# Antibody variants against a Thermococcus GINS protein

The target is a DNA replication complex GINS family protein from an unclassified Thermococcus, possibly one domain of it.

Target sequence: MSEPFVPVKFLVSVGDYKEGMMYLIEPEVAKVLWTVGAVEVIDEIGKMVGEVDRAVMEEKESEPLTELPKNLYERAEFWIWYTEEYIRRNSRRAPVDDINVRLAKLANLKKKLRTLRAIRLRKILTTAMLRPHSDGILARLTPEEAEVYEYLSTVVERWLG

Starting antibody Fv, numbered sequentially along each chain: VH: DVQLQQSGAELVRPGASVKLSCKASGYTSTDYAFHWVKQTPVHGLEWIGAIIKGPGMLAYSQKFKGKATKTADKSSSTAYMELRSLTSEDSAVYYCTITGFRTNDFAYWGQGTLVTVSS VL: DIVMTQSPKSMSMSVGERVTLSCKASENINYEISWYQQKPEQSPKLLIYGDSDRHTGVPDRFTGSGSATDFTLTLSSVQAEDLADYYCGQDYHLRKTFGAGTKLELK

In silico complex, binder last:
Amino acid sequence: MSEPFVPVKFLVSVGDYKEGMMYLIEPEVAKVLWTVGAVEVIDEIGKMVGEVDRAVMEEKESEPLTELPKNLYERAEFWIWYTEEYIRRNSRRAPVDDINVRLAKLANLKKKLRTLRAIRLRKILTTAMLRPHSDGILARLTPEEAEVYEYLSTVVERWLG
Amino acid sequence: DVQLQQSGAELVRPGASVKLSCKASGYTSTDYAFHWVKQTPVHGLEWIGAIIKGPGMLAYSQKFKGKATKTADKSSSTAYMELRSLTSEDSAVYYCTITGFRTNDFAYWGQGTLVTVSS
Amino acid sequence: DIVMTQSPKSMSMSVGERVTLSCKASENINYEISWYQQKPEQSPKLLIYGDSDRHTGVPDRFTGSGSATDFTLTLSSVQAEDLADYYCGQDYHLRKTFGAGTKLELK
């Protein structure tokens, strides 16, 4: 199984997954299964907010880039997607207080992710300026961040000539 | 503009198998499922199962597990359902359906395929 | 399975009359109900989804309402072309279930 798991409960048997049972499913598959009505998602956006918040705190307290929890951005993006779709699907009928709580958690998660990305981007920029194309930073970067770093390294080298 | 075109009527003997087809056109979403529904005067509309596009996963009603096998052709937006070990109870109109955009309602129905099992 | 119970089984009406059809779910399905119209020799056609949303091209005289377990379809003024069988179906679970139908006939 893929490591970035989403907890779901199957509403009907699908393939080898049995109705009524809970499983951990890859985010992209979970999106499709939820969209077609095959699963309920066990909502863990609160845990995701806490995990991102801890990552922000650790990044602020560390001069070098920290090693993020595995697939942090991918997992956070799933909970943003799920919460937005849940609200769209249920806004007419759900209690206003329930929708407002979900909106607050969504806004909080987005804000903390933006903060984390900004802190890490500053460190990536600094490293690209001082040590372009360094292998030493790669272990601390997500795949997306690694692409940004290599692009910035190229720009810095061409600018400084 | 979405159309579902089903294969023609079938007259078959007990114990035989039949393979029904459903071709979708005009549907642009990649995250959907082909559903199959059986209609008889006695039981009304009964959901048989679905093939979930993308992961290619199959969902079945327990009543029809082992009776119906579903597949899909990736290149032509065509779904198939094979009914095996036919009995007179399998005589029905069979519909394919697709849900509406980001909804779970059956917005689109094929014209239906009449299967008659002569015994 | 979620059992959908429709009433009445049949109804005779004159053109222009107001008609109310009932559908009850055996468990809470929020607002996730659809209504279908089926004329003889035709496949079902979606009228209403999400308890009250009209499918494209459905006339304003069709109105859906309800919540949780109790749902209605109302025709404000029946037309001759509305004479058909009407089915409700729940959209809460992938395993779809439908009511037994209501036949609407001209008096």
């Amino acid at each position: 199984m893929s490591e970035p798991f989403v907890p779901v409960k199957f509403l009907v048997s699908v393939g080898d997954y049995k109705e009524g049972m809970m499983y951990l499913i890859e985010p992209e598959v979970a999106k499709v299964l939820w969209t077609v009505g095959a699963v309920e998602v066990i909502d863990e956006i609160g845990k995701m907010v806490g995990e991102v918040d801890r990552a922000v705190m650790e990044e602020k307290e560390s001069e070098p880039l920290t090693e993020l929890p595995k697939n942090l951005y991918e997992r956070a993006e799933f909970w943003i997607w799920y919460t937005e779709e849940y609200i769209r699907r249920n806004s007419r009928r759900a209690p206003v207080d329930d929708i407002n709580v979900r909106l607050a958690k969504l806004a909080n998660l987005k804000k903390k992710l933006r903060t984390l990305r900004a802190i890490r981007l500053r460190k990536i920029l600094t490293t690209a300026m001082l040590r372009p194309h360094s292998d030493g930073i790669l272990a601390r970067l997500t795949p997306e961040e690694a692409e940004v770093y290599e692009y910035l390294s190229t720009v810095v080298e061409r600018w400084l000539g | 503009d979405v159309q579902l075109q089903q294969s023609g009527a079938e007259l078959v003997r007990p114990g035989a198998s039949v393979k029904l087809s459903c071709k979708a056109s005009g549907y642009t979403s990649t995250d959907y499922a082909f559903h199959w529904v059986k209609q008889t005067p006695v039981h009304g509309l009964e959901w048989i199962g679905a093939i979930i596009k993308g992961p290619g996963m199959l969902a079945y009603s327990q009543k029809f597990k082992g009776k119906a096998t579903k597949t899909a052709d990736k290149s032509s937006s065509t779904a198939y359902m094979e009914l095996r070990s036919l009995t007179s109870e399998d005589s029905a109109v069979y519909y394919c359906t697709i849900t509406g955009f980001r909804t779970n309602d059956f917005a689109y129905w094929g014209q239906g395929t009449l299967v008659t099992v002569s015994s | 399975d979620i059992v959908m119970t429709q009433s009445p089984k049949s109804m005779s009406m004159s053109v222009g009359e107001r008609v109310t059809l009932s559908c009850k779910a055996s468990e809470n399905i929020n607002y996730e109900i659809s209504w279908y119209q089926q004329k003889p020799e035709q496949s079902p056609k979606l009228l209403i989804y999400g308890d009250s949303d009209r499918h494209t091209g459905v006339p304003d005289r069709f109105t859906g309402s309800g919540s949780a377990t109790d749902f209605t379809l109302t025709l404000s003024s029946v037309q001759a072309e509305d004479l058909a069988d009407y089915y409700c179906g729940q959209d809460y679970h992938l395993r779809k279930t439908f009511g037994a139908g209501t036949k609407l006939e001209l008096k």

All structures and binding effects described here are computed, not measured.

## The heavy-chain loops and their neighbors

Problem: VH Tyr32 grazes target Val36, and VH Pro55 rests on target Val32. What do VH Tyr32Ile and Pro55Gly do together?

Solution: Predicted binding is essentially unchanged, so the starting sequence remains the parent. VH Ile32 packs against target Val36 while VH Gly55 loses contact, and the two effects may cancel.

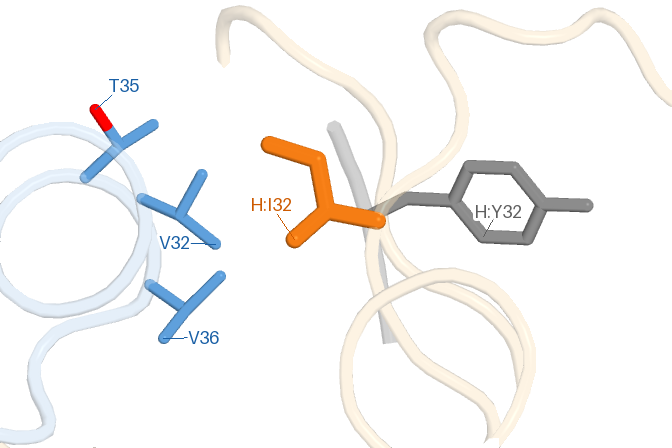
VH Tyr32Ile near target Val32, Thr35 and Val36, with the old side chain gray, the new one orange and target residues blue. These views use one predicted model apiece and draw its polar contacts as dashes; some don't hold up in repeat predictions, and the text doesn't count them.

Problem: VH Ile52 packs against target Val14 and Val36, VH Arg102 pairs with target Glu85 beside Arg88, and VL Gly50 skims target Arg92. What follows from VH Ile52Arg, VH Arg102Asn and VL Gly50Gln?

Solution: Predicted binding is much weaker, and no reliable pose emerges. Burying arginine against two valines is a plausible cause, though untested alone.

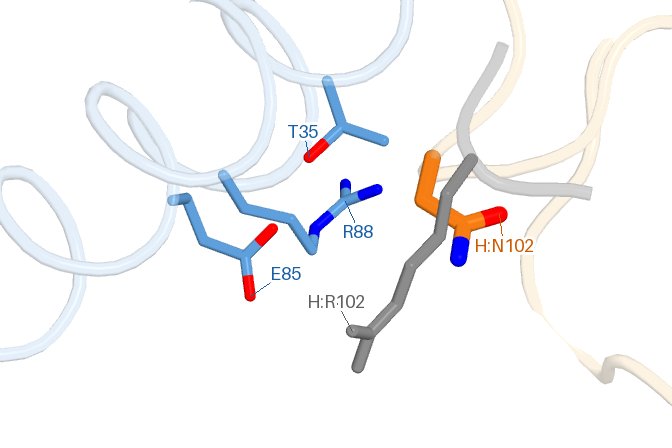
VH Arg102Asn, overlaid on the parent's pose, with target Thr35, Glu85 and Arg88.

Problem: What if VH Arg102, by target Glu85 and Arg88, and VL Gly50, by target Arg92, both become tyrosine (Arg102Tyr, Gly50Tyr)?

Solution: Predicted binding holds steady, and the parent sequence stays. VH Tyr102 lies against target Arg88, while VL Tyr50 hydrogen-bonds with target Arg89 and Arg93, perhaps offsetting the lost salt bridge.

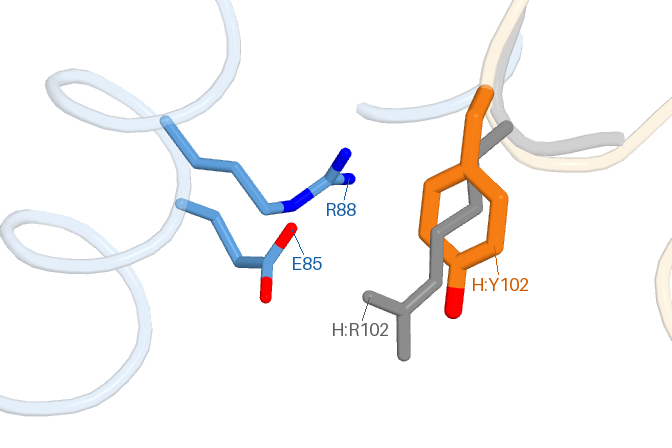
VH Arg102Tyr with target Glu85 and Arg88.

Problem: VH Ala59 lightly touches target Ser13 and Val14. How does VH Ala59Leu fare?

Solution: It weakens predicted binding and leaves the pose uncertain. Leucine may be too bulky beside this target loop.

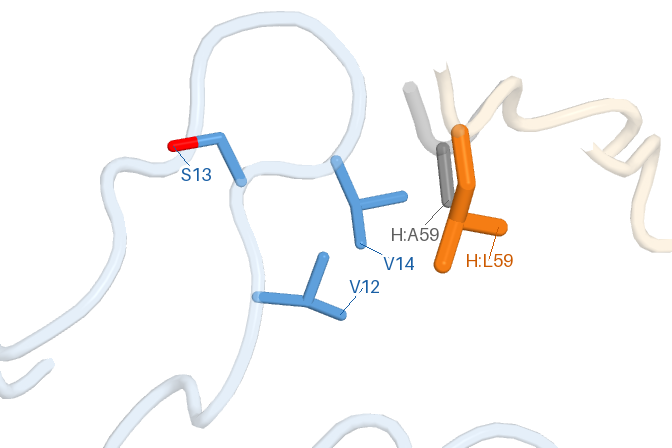
VH Ala59Leu with target Val12, Ser13 and Val14.

Problem: VH Pro55 meets target Val32 on a helix. What does VH Pro55Leu do?

Solution: Predicted binding is stronger, and this variant becomes the parent sequence. VH Leu55 spans target Val29, Val32 and Leu33, probably burying more hydrophobic surface. VH Tyr60 also gains hydrogen bonds to the backbone of target Ser13 and Gly15.

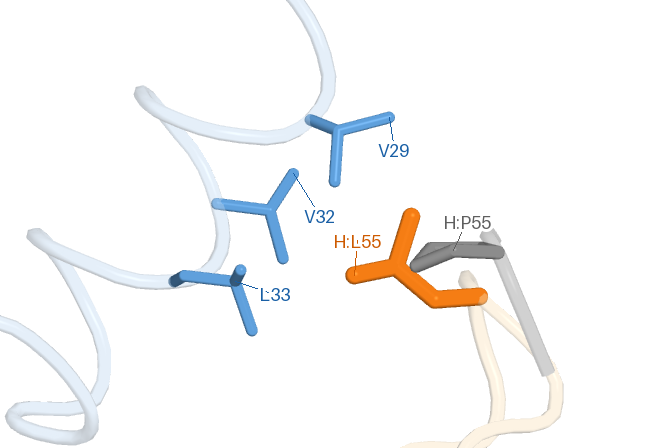
VH Pro55Leu with target Val29, Val32 and Leu33.

Problem: VH Asn104 hydrogen-bonds to target Thr35's backbone and packs on Val36, while VL Asp51 pairs with target Arg93. What comes of VH Asn104Ala with VL Asp51Arg?

Solution: Predicted binding barely moves, and neither change is kept. Both positions lose contact, but VH Phe101 settles on target Thr35 and VL Tyr31 bonds to target Arg93's backbone, possibly compensating.

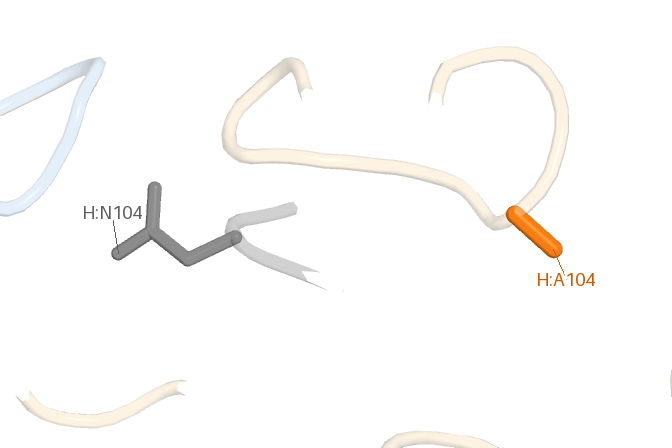
VH Asn104Ala, with the parent overlaid on the new pose and no target residue close enough to draw.

## The target's Val12 loop and nearby helix

Problem: VH Ala59 skims target residues 12–14. VL Leu94 packs on target Val12, Val36, Gly37 and Ala38, bonding to Gly37's backbone. VL Arg95 touches target Val12 and pairs with Glu19. What about VH Ala59Leu with VL Leu94Pro and Arg95Thr?

Solution: Predicted binding is far weaker, without a dependable pose. VH Ala59Leu was already unfavorable alone. Proline also lacks a backbone NH and threonine cannot form a salt bridge, which may add to the loss.

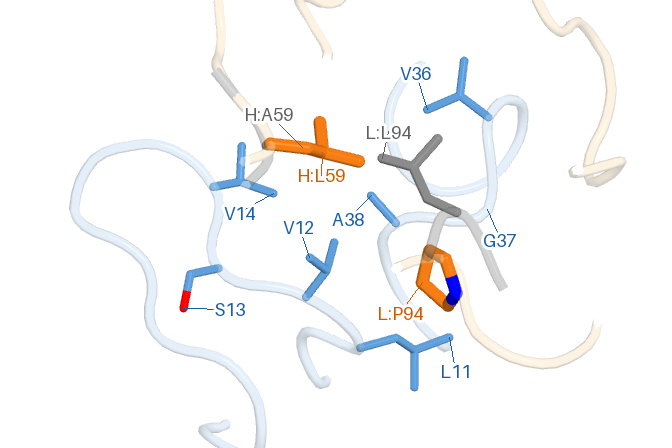
VL Leu94Pro and VH Ala59Leu with target residues 11–14 and 36–38.

Problem: VH Leu55 covers target Val29, Val32 and Leu33. What is the effect of VH Leu55Arg?

Solution: The variant has weaker predicted binding. VH Arg55 bonds to target Glu28's backbone but keeps only Val29 of the three, and VH Tyr60 loses its hydrogen bonds. A charged side chain seems poorly suited to this greasy patch.

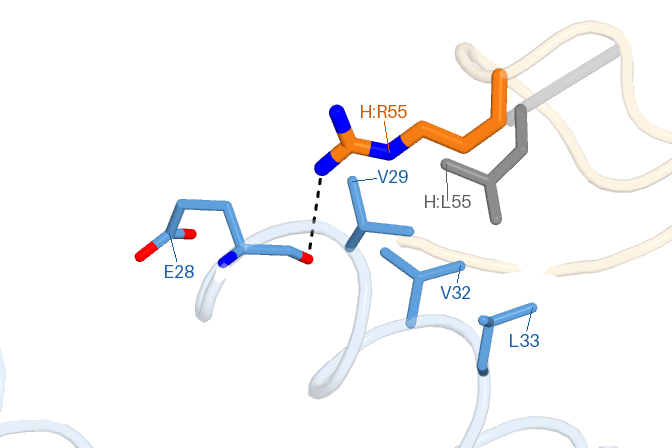
VH Leu55Arg with target Glu28, Val29, Val32 and Leu33.

Problem: VH Leu58 shares a backbone hydrogen bond with target Gly15, and VL Arg95 contacts target Val12 and Glu19. How do VH Leu58Met and VL Arg95Trp compare?

Solution: Together they weaken predicted binding. VH Met58 keeps the backbone bond, and VL Trp95 still covers target Val12. The missing salt bridge is a likely cost, though VH Tyr60 also loses contacts.

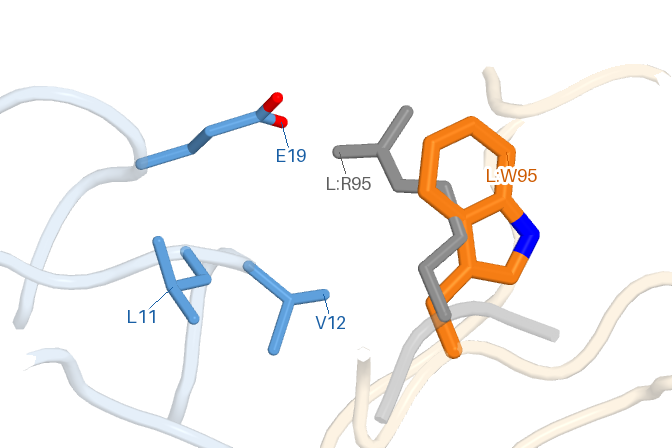
VL Arg95Trp with target Leu11, Val12 and Glu19.

Problem: VH Phe101 brushes target Thr35, VL Tyr92 brushes target Gly37, and VL Leu94 sits against target Val12 and residues 36–38. What results from VH Phe101Arg with VL Tyr92His and Leu94Ile?

Solution: Weaker binding is predicted. VH Arg101 packs on target Thr35 and both VL positions keep their partners, so the contacts do not explain the decline.

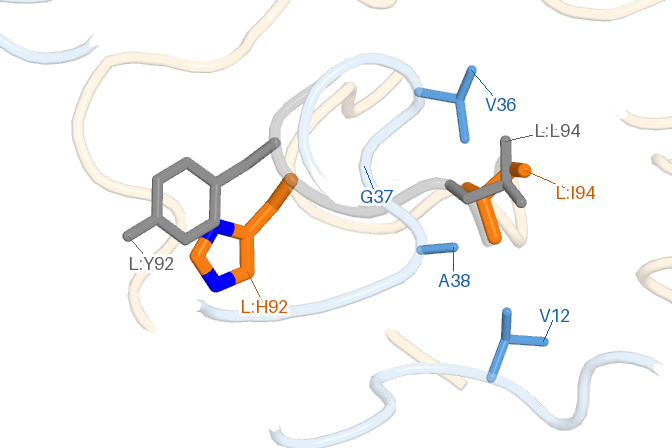
VL Leu94Ile and Tyr92His with target Val12, Val36, Gly37 and Ala38.

## The rim of the interface

Problem: VL Asp53 forms a salt bridge with target Arg92, and VL His93 leans on target Leu11. What happens with VL Asp53Thr and His93Arg?

Solution: Predicted binding strengthens, and both changes enter the parent sequence. VL Thr53 has no steady partner, VL Arg93 stays on target Leu11, and VH Phe101 packs on target Thr35. The salt bridge appears dispensable, but the source of the gain is unclear.

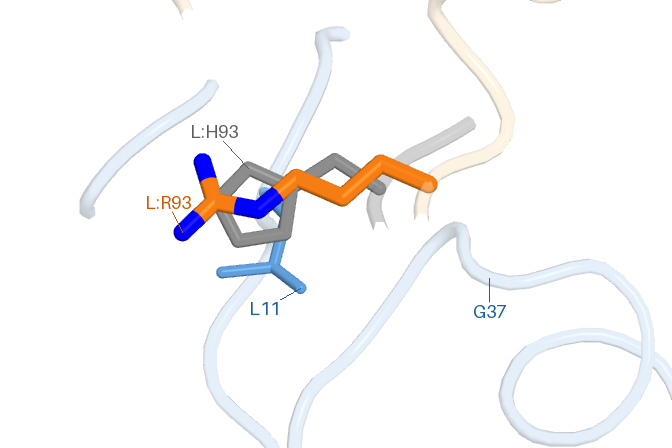
VL His93Arg with target Leu11 and Gly37.

Problem: VH Thr28 and Ala33 make no lasting contact, and VH Arg102 now just sits near the like-charged target Arg88. What do VH Thr28Asn, Ala33Val and Arg102Glu do?

Solution: This variant has stronger predicted binding and becomes the parent sequence. VH Asn28 remains out of contact, VH Val33 grazes target Val36, and VH Glu102 grazes target Thr35. Relieving charge repulsion may help, although no change is isolated.

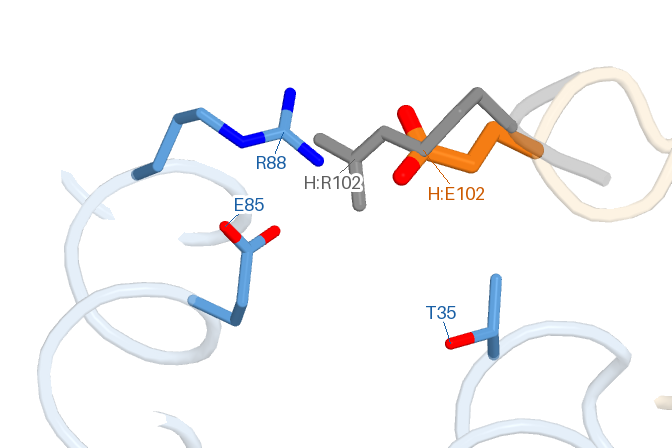
VH Arg102Glu with target Thr35, Glu85 and Arg88.

## The center of the interface

Problem: VH Ala59 lies beside target Ser13 and Val14, and VL Arg95 contacts target Val12 and Glu19. What follows from VH Ala59Arg and VL Arg95Leu?

Solution: Predicted binding weakens. Both new residues pack on target Val12, and VH Arg59 bonds to target Ser13's backbone. However, the salt bridge disappears, VH Trp47 leaves target Val12, and VH Leu55 leaves target Val32 and Leu33, suggesting a displaced fit.

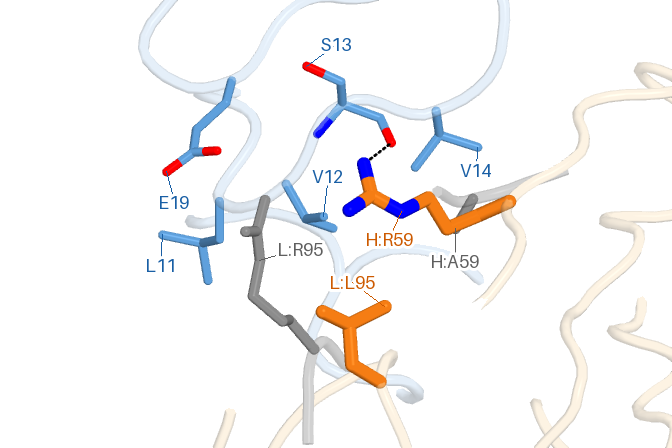
VH Ala59Arg and VL Arg95Leu with target residues 11–14 and Glu19.

Problem: VH Leu55 covers target Val29, Val32 and Leu33, while VL Leu94 contacts target Val12 and residues 36–38. How do VH Leu55Asn and VL Leu94Ile fare?

Solution: The pair gives weaker predicted binding. VL Ile94 keeps its partners and adds a backbone bond to target Val36, whereas polar VH Asn55 only skims target Val29 and Val32. Lost hydrophobic packing is plausible, but isoleucine may contribute too.

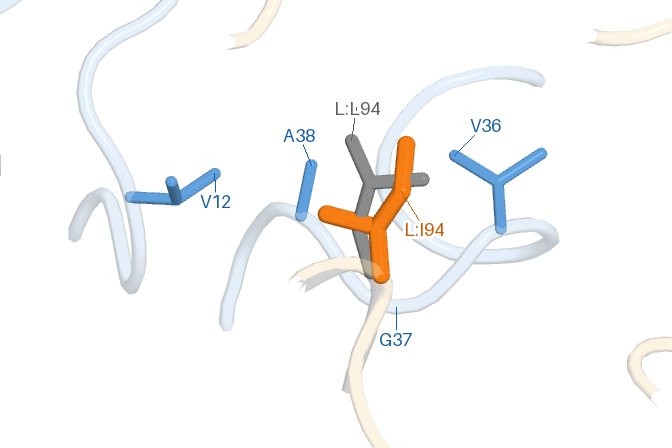
VL Leu94Ile with target Val12, Val36, Gly37 and Ala38.

Problem: With VH Ala59 just touching target Ser13 and Val14, what does VH Ala59Asn do?

Solution: Predicted binding is weaker. VH Asn59 bonds to target Ser13's backbone, but VH Trp47 and Leu55 lose the same packing as in the arginine variant. Larger residues here probably push the surfaces apart.

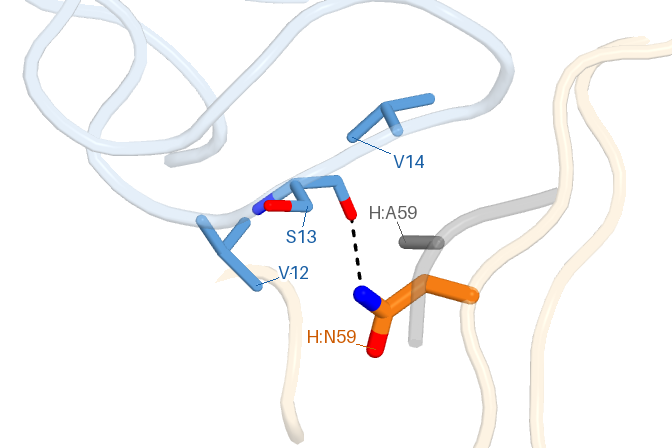
VH Ala59Asn with target Val12, Ser13 and Val14.

## What the target wants

The best design carries VH Thr28Asn, Ala33Val, Pro55Leu and Arg102Glu with VL Asp53Thr and His93Arg. Its modelled interface is confident, and its predicted binding is much stronger than at the start.

Final sequence: VH: DVQLQQSGAELVRPGASVKLSCKASGYNSTDYVFHWVKQTPVHGLEWIGAIIKGLGMLAYSQKFKGKATKTADKSSSTAYMELRSLTSEDSAVYYCTITGFETNDFAYWGQGTLVTVSS VL: DIVMTQSPKSMSMSVGERVTLSCKASENINYEISWYQQKPEQSPKLLIYGDSTRHTGVPDRFTGSGSATDFTLTLSSVQAEDLADYYCGQDYRLRKTFGAGTKLELK

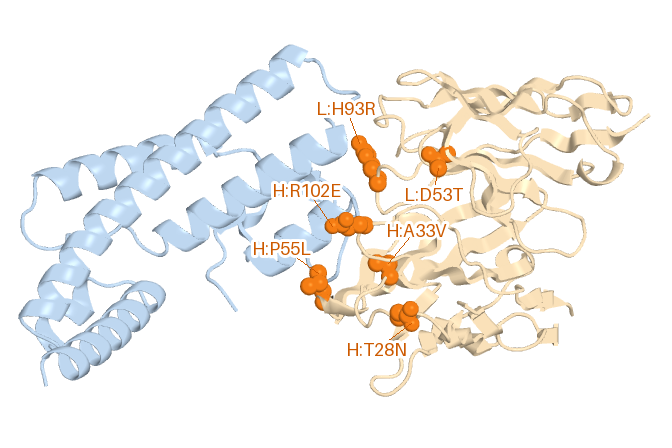
The final complex, target pale blue and binder pale orange, with changed side chains as orange spheres.

The predictions favor a hydrophobic center: VH Leu55 on target Val29, Val32 and Leu33, VH Phe101 on target Val32 and Val36, and VH Trp47 and VL Leu94 on target Val12. VH Leu58, VH Tyr60 and VL Leu94 add backbone hydrogen bonds. Around this, VL Arg95 pairs with target Glu19, while acidic VL Glu32 and Asp51 meet target Arg89 and Arg93, though VL Asp51 appears replaceable.

The predictions argue most clearly against enlarging VH Ala59 or putting a charged or polar residue at VH 55. On evidence from combined changes only, they also favor keeping VH Ile52, VL Leu94 and VL Arg95, and avoiding positive charge at VH 102, beside target Arg88.